The binder covers a mixed surface on a ribosomal-protein-alanine acetyltransferase from Rhodobacterales: aromatic and aliphatic side chains from helices and strands, bordered by aspartates and loops with exposed backbone.

Target sequence: MTRIHVRPGRPFDAGAMAALLNAIIARGGSTAFTTPVTGDVLRDWMAAGDAWHVAEQDGDVIGFQWVGPHADLPADTCDIATFVALDRHGLGVGSALFDASRRAARDRGYRFIVAVIRADNAGGLAYYGSRGFEITRHLPSQRLDDGTTVDKVLTSYRL

Starting design, a helical minibinder of 84 residues: MKLSDFSPDVLEQLFEEYARARSQGILGKLQYMANRKQMSLEAFRKKFPDIGEEEAKKIRAFWREHPEELDAYFAELLEKLKKQ

Co-folded model of the target and the binder:
């Protein structure tokens, strides 16, 4: 059984992270992204000093997770995003990533982690729910980049 | 080139894109950053057709070269609009 290893994300990971993210966007049928995200975009974001973790297996990046502030959230609350390779679900990648991200969020003094998720993203809802997140708000009719709308939920985790 | 070099009308059109993207969490932010860094002038003009060609060149360049300044301006404007 090949071991999954979680570590802090580095700028060298940005290309692999972008490829993973773009595959998820293309497969999901979502119209949220019309422009592929490049490694340079992710490197720019990573330079802000937020908490990034990658999961790797056999030298491949198979997932990553970001934790950081958001202007619409209270100062004691951070935002989170999780991306796992489409062919690697069910292997505990997301759980391993969250263990690291939770520690990083706590060490940075946050009291809450918030995920904003499409209401039709059953996998994401199940993932965050299994981690102990609780839905606290319903966000109907959220406009996407292509002008269409989706419903979203806000789910929250107490650190 | 300075933020004050641009008309309010030009800034308003880009602000609407910023506000929409901010409302959509990390995926919206990533798409906004990707558009800013990667969108060709042709694509930019198609997305913002009411901005004239010469002004589109200038604001697109400013957007790409001074993202923190423009984001700070838009964030401040959005906060003012949310206060009623």
């Amino acid at each position: 059984m090949t071991r999954i290893h979680v570590r802090p994300g580095r700028p060298f990971d940005a290309g692999a992270m972008a490829a993973l993210l773009n595959a998820i966007i293309a497969r999901g049928g979502s119209t949220a992204f019309t422009t592929p995200v490049t490694g340079d975009v992710l490197r720019d974001w990573m330079a802000a000093g937020d908490a990034w973790h990658v999961a790797e297996q056999d030298g491949d990046v198979i997932g990553f997770q970001w934790v950081g502030p958001h202007a619409d959230l209270p100062a004691d609350t951070c935002d989170i995003a999780t991306f796992v390779a489409l062919d690697r679900h069910g292997l505990g990648v997301g759980s391993a990533l969250f263990d690291a991200s939770r520690r990083a969020a706590r060490d940075r003094g946050y009291r809450f982690i918030v995920a904003v998720i499409r209401a039709d993203n059953a996998g994401g809802l199940a993932y965050y729910g299994s981690r102990g997140f609780e839905i606290t708000r319903h966000l109907p009719s959220q406009r996407l980049d292509d002008g269409t709308t989706v419903d979203k939920v806000l789910t929250s985790y107490r650190l | 080139m300075k933020l004050s070099d641009f008309s309010p009308d030009v800034l308003e059109q880009l602000f609407e894109e910023y506000a929409r993207a901010r409302s959509q969490g990390i995926l919206g932010k990533l798409q906004y950053m990707a558009n800013r860094k990667q969108m060709s002038l042709e694509a930019f003009r198609k997305k913002f057709p009411d901005i004239g060609e010469e002004e589109a060149k200038k604001i697109r360049a400013f957007w790409r070269e001074h993202p923190e300044e423009l984001d700070a301006y838009f964030a401040e404007l959005l906060e003012k609009l949310k206060k009623q």

The binder's second helix makes most of the initial contacts, while its first helix reaches the target's loops. All structures and outcomes here are computed predictions, with no experiment behind them. Each candidate is made from and compared with the best design so far, called the parent, and mutations always refer to the binder.

## Candidate 1: position 33

When methionine 33 to phenylalanine is applied, binding should strengthen. Methionine rests against the target's Val41 and Trp45; the ring keeps both and also reaches Asp44. A flat, rigid side chain probably covers this face of the target's helix better. This candidate becomes the parent.

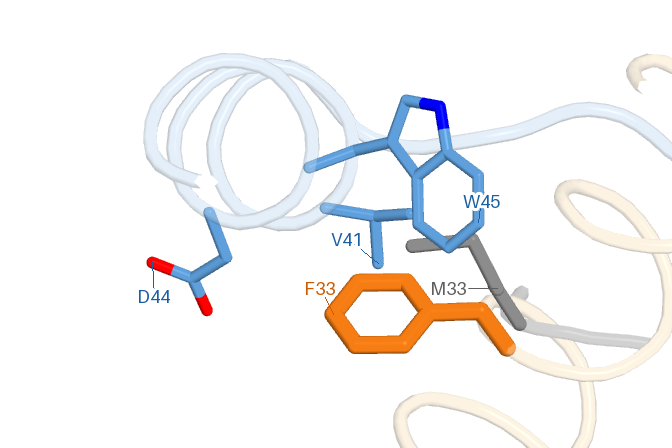
Methionine 33 to phenylalanine, with the old side chain gray, the new one orange and the target's Val41, Asp44 and Trp45 blue. Here and below, any dashes link polar atoms that lie close in one sampled model; some don't hold up in repeat predictions, and the text doesn't count them.

## Candidate 2: positions 20, 22 and 25

On this prediction, arginine 20 to glutamine, arginine 22 to tyrosine and glycine 25 to serine would together make binding far weaker. The binder can no longer be placed reliably. The parent's Arg20 and Arg22 form salt bridges with the target's Asp145 and Asp72, respectively, which neutral replacements cannot make. That loss may contribute, but no single mutation can be blamed.

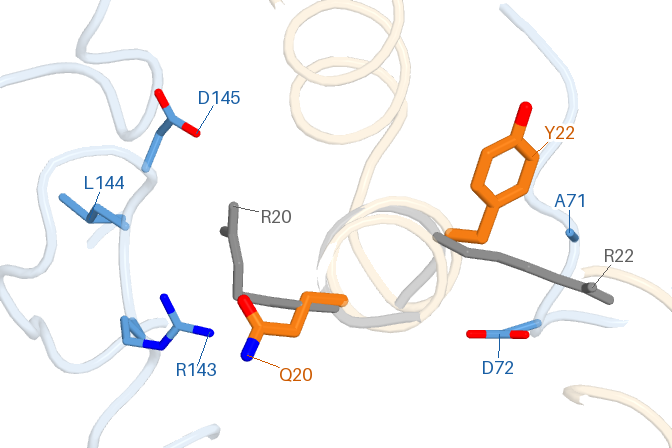
Arginine 20 to glutamine and arginine 22 to tyrosine, overlaid on the parent's pose near the target's Asp72, Arg143 and Asp145.

## Candidate 3: position 38

For the glutamine 38 to methionine variant, predicted binding strength shrinks sharply, and no dependable bound arrangement emerges. Glutamine hydrogen-bonds to the target's backbone at Pro36 and Thr38, and to the Thr38 side chain. Methionine is similar in size but lacks the amide, suggesting that these bonds help anchor the helix.

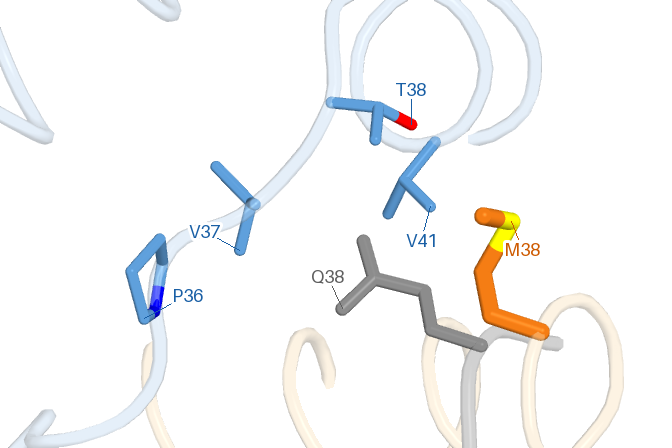
Glutamine 38 to methionine beside the target's Pro36, Val37, Thr38 and Val41.

## Candidate 4: position 33

Here phenylalanine 33 to glutamine is evaluated, and the result is expected to bind more loosely than the parent. The ring lies against the target's Val41, Asp44 and Trp45, whereas glutamine only grazes Trp45. This position appears to favor a broad nonpolar surface, so phenylalanine stays.

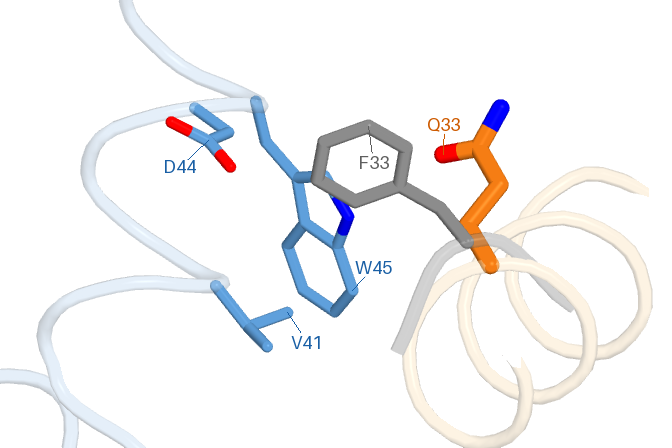
Phenylalanine 33 to glutamine beside the target's Val41, Asp44 and Trp45.

## Candidate 5: position 26

With isoleucine 26 to phenylalanine, binding should strengthen greatly. Isoleucine contacts the target's Trp66, Asp79, Ile80 and Ala81. Phenylalanine gives up Ile80 and Asp79, including a backbone hydrogen bond to the latter, but adds Leu21, Trp45, Trp52, Phe64 and Phe83. It seems to fill an aromatic pocket that isoleucine only partly occupies.

The binder also shifts: its Arg22 now pairs backbone to backbone with the target's Ala71, and its Ser23 hydrogen-bonds to the target's His70 and Asp72. This is the new parent.

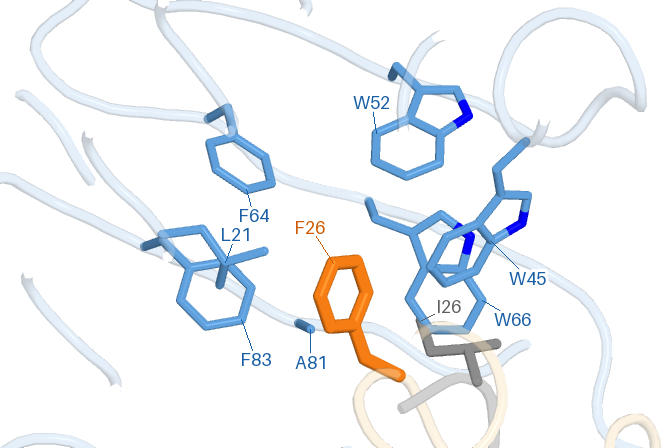
Isoleucine 26 to phenylalanine among the target's Leu21, Trp45, Trp52, Phe64, Trp66, Ala81 and Phe83.

## Candidate 6: position 23

As modelled, serine 23 to aspartate would make binding much weaker. The hydrogen bonds from this position to the target's His70 and Asp72 disappear, and a negative charge now sits near Asp72. Exchanging a hydrogen-bond donor for a repelling carboxylate probably outweighs the new polar contacts made by the binder's Arg20 and Gly25.

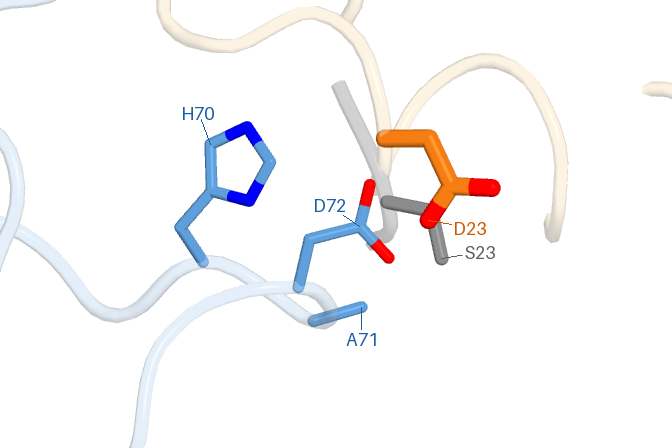
Serine 23 to aspartate beside the target's His70, Ala71 and Asp72.

## Candidate 7: positions 29, 33 and 37

For the variant combining lysine 29 to serine, phenylalanine 33 to lysine and lysine 37 to asparagine, computed binding strength falls steeply. Ser29 still touches the target's Trp45 but loses Trp66 and a hydrogen bond to the Pro69 backbone. Lys33 also keeps Trp45. Asn37 retains only the target's Val41, losing Asp40 and the salt bridge to Asp44. Shorter reach and the missing ring could both matter, but their effects cannot be separated.

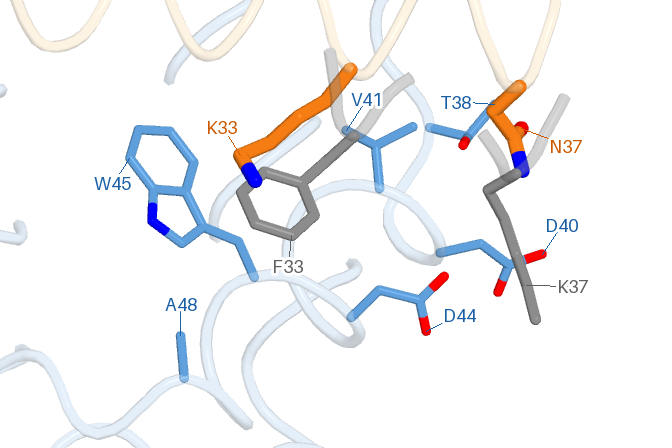
Lysine 37 to asparagine and phenylalanine 33 to lysine near the target's Asp40, Val41, Asp44 and Trp45.

## Candidate 8: positions 37, 59 and 77

Lysine 37 to histidine, isoleucine 59 to leucine and leucine 77 to lysine are evaluated together, giving a predicted tighter binder than the parent. Like lysine, His37 lies against the target's Asp40, Val41 and Asp44, but a hydrogen bond replaces the Asp44 salt bridge. The binder's Phe33 regains contact with that aspartate, while its Gln38 loses the bond to the target's Thr38 side chain.

Positions 59 and 77 make no consistent target contact before or after. Histidine is therefore a plausible contributor, though it is never tested alone. All three mutations are carried forward.

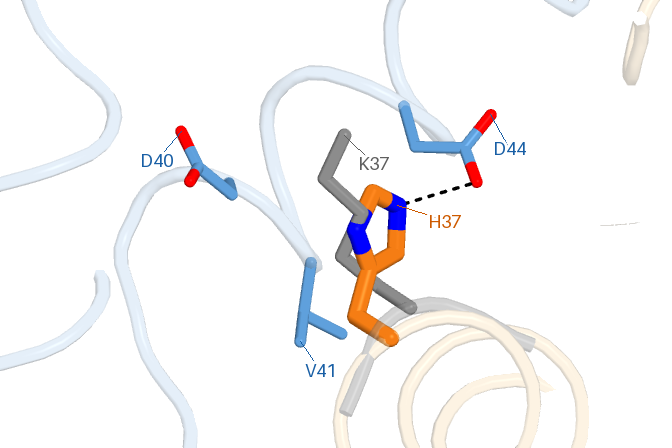
Lysine 37 to histidine beside the target's Asp40, Val41 and Asp44.

## Candidate 9: positions 26, 35 and 68

When phenylalanine 26 to arginine, asparagine 35 to glutamine and glutamate 68 to aspartate are applied, binding should weaken severely. No convincing complex is found. In the parent, Asn35 and Glu68 hardly engage the target, while Phe26 occupies its aromatic pocket. The cost of burying a charge there is the likeliest explanation, although the other mutations may contribute.

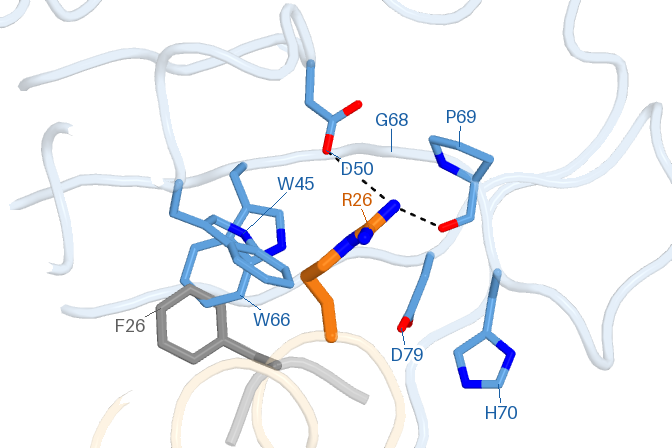
Phenylalanine 26 to arginine with the target's Trp45, Asp50, Trp66, His70 and Asp79.

## Candidate 10: position 31

On this prediction, glutamine 31 to methionine would make binding weaker. Glutamine leans on the target's Phe33; methionine keeps that contact and adds the neighboring Ala32. The contacts do not explain the decline, a reminder that touching more residues need not improve a design.

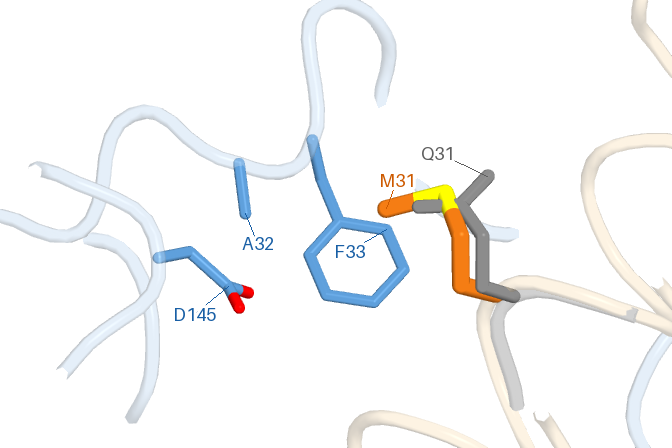
Glutamine 31 to methionine near the target's Ala32, Phe33 and Asp145.

## Candidate 11: position 25

For the glycine 25 to tyrosine variant, expected binding strength drops greatly. Glycine, in the loop before the binder's second helix, only brushes the target's His70 and Asp79. Tyrosine presses against both and reaches Val116, so lost contacts are not the explanation. Perhaps the turn needs glycine's small size or backbone freedom to seat the binder's Phe26.

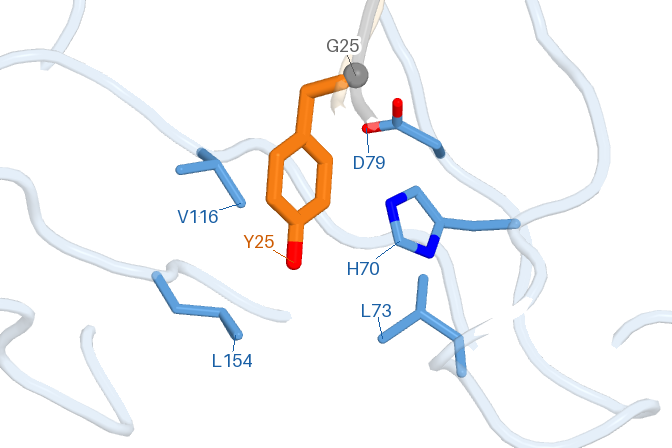
Glycine 25 to tyrosine near the target's His70, Asp79 and Val116.

## Candidate 12: position 22

Arginine 22 to phenylalanine is evaluated next, and the modelled binder holds the target more loosely than the parent does. The backbone bond to the target's Ala71 survives. Elsewhere, the binder's Ser23 loses its bond to the target's Asp72, and its Gln38 releases the target's backbone. New contacts from the binder's Lys29, Leu78 and Lys82 apparently do not compensate, so the cost may be indirect.

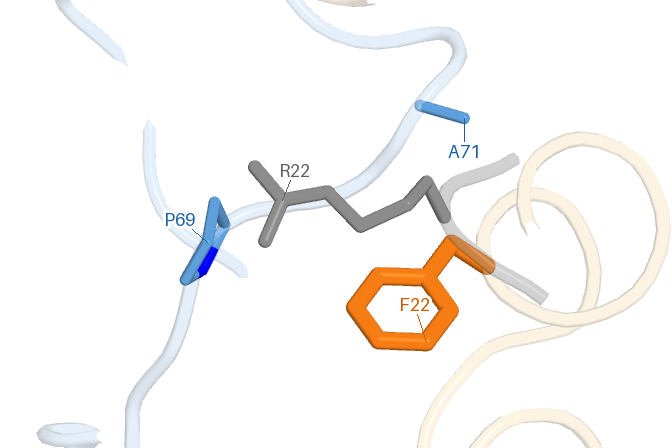
Arginine 22 to phenylalanine beside the target's Pro69 and Ala71.

## Candidate 13: positions 26, 27 and 38

With phenylalanine 26 to proline, leucine 27 to aspartate and glutamine 38 to asparagine, binding should weaken greatly. Proline reaches only Trp45, Trp66 and Ala81 in the target's pocket. Asp27 trades contact with the target's Phe33 for hydrogen bonds to its Thr31 and Ala32. Asn38, one carbon shorter than glutamine, makes no lasting contact. Any of these changes could contribute.

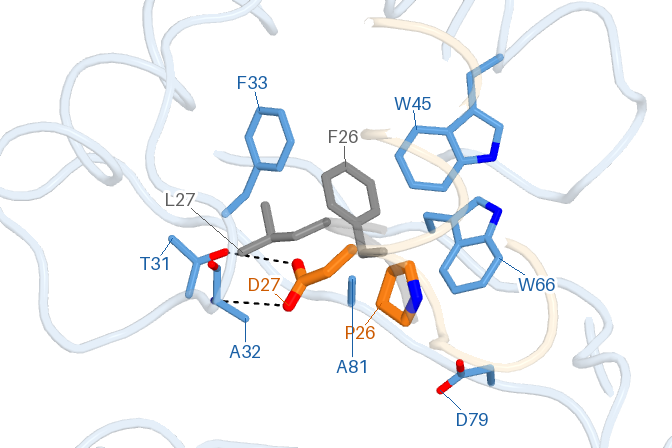
Phenylalanine 26 to proline and leucine 27 to aspartate near the target's Thr31, Ala32, Phe33, Trp45 and Trp66.

## Candidate 14: position 31

As computed, glutamine 31 to phenylalanine would make binding far weaker. Like methionine, the ring adds the target's Ala32 to the existing Phe33 contact, but now the binder's Leu27 loses touch with that phenylalanine. Crowding may explain the larger penalty, and both replacements suggest that a polar residue suits this position better.

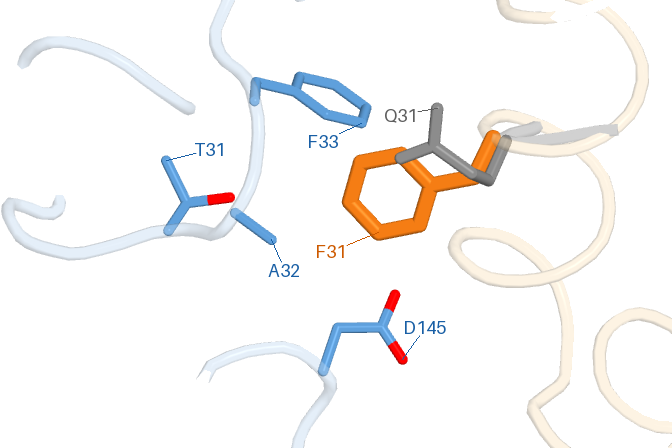
Glutamine 31 to phenylalanine near the target's Thr31, Ala32, Phe33 and Asp145.

## Candidate 15: position 38

For the glutamine 38 to tyrosine variant, predicted binding strength shrinks drastically. Tyrosine keeps the target's Val41, adds Asp40 and hydrogen-bonds to Asp44, but abandons the backbone of Pro36 and Thr38. The binder's bonds to the target's Ala71 and Asp72 also go. As with methionine and asparagine, what seems to be missing is an amide at the necessary distance.

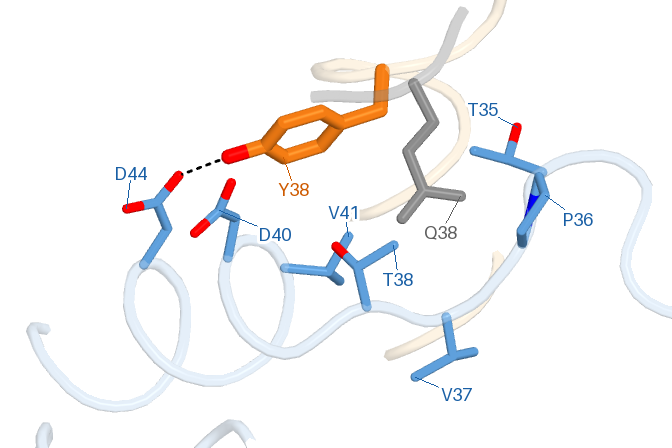
Glutamine 38 to tyrosine near the target's Pro36, Thr38, Asp40, Val41 and Asp44.

## Candidate 16: position 30

Leucine 30 to tryptophan is evaluated here, and it is predicted to give a much looser binder than the parent. Leucine nestles among the target's Leu21, Phe33, Val37 and Trp45. Tryptophan loses Phe33 and extends along Thr34, Thr35 and Pro36, while the binder's Ser23, Gln31 and Phe33 also lose contacts. The larger ring probably unsettles the surrounding fit, and the parent stays.

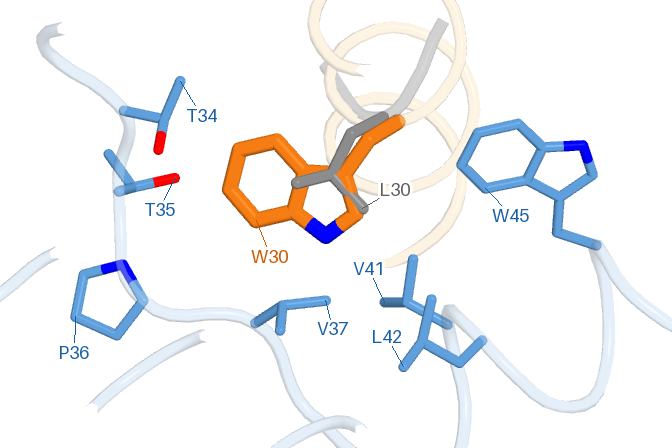
Leucine 30 to tryptophan near the target's Thr34, Thr35, Pro36, Val37 and Trp45.

## What this target wants

The best design is candidate 8, predicted to bind far better than the start. It carries isoleucine 26 to phenylalanine, methionine 33 to phenylalanine, lysine 37 to histidine, isoleucine 59 to leucine and leucine 77 to lysine.

Final sequence: MKLSDFSPDVLEQLFEEYARARSQGFLGKLQYFANRHQMSLEAFRKKFPDIGEEEAKKLRAFWREHPEELDAYFAEKLEKLKKQ

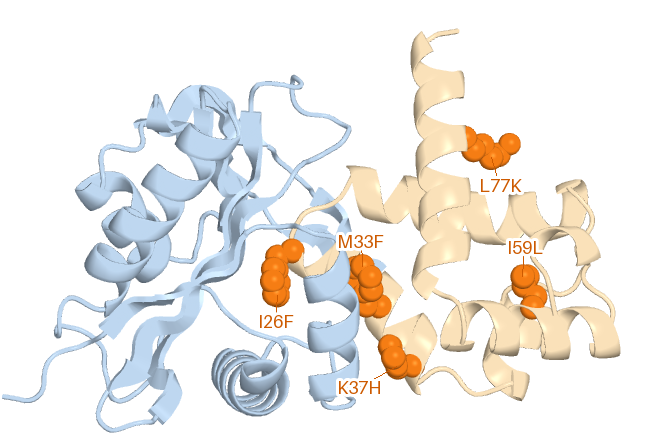
The whole final complex, with the target pale blue, the binder pale orange and side chains that differ from the start as orange spheres.

The predictions favor a closely fitted nonpolar face on the binder's second helix: phenylalanine at 26 in the target's aromatic pocket, a leucine-sized residue at 30, and an aromatic ring at 33 against the target's Trp45. The binder's Leu27 and Lys29 flank this face, though neither is tested alone.

Around it, they favor precisely placed polar groups. Glutamine at 38 reaches the target's backbone at Pro36 and Thr38, and serine at 23 bonds to the loop carrying the target's Asp72. In the best design, the binder's His37 hydrogen-bonds to the target's Asp44, and its Arg36 forms a salt bridge with the same residue. Arginine at 22, glycine at 25 and glutamine at 31 are worth keeping.

The predictions argue against a negative charge at binder position 23, bulky rings at 25 or 30, nonpolar replacements at 31, replacing glutamine at 38 and, less certainly, charged or small residues at 26. Extra size appears to help where the target offers room and an aromatic partner, while added contacts elsewhere often accompany weaker predicted binding.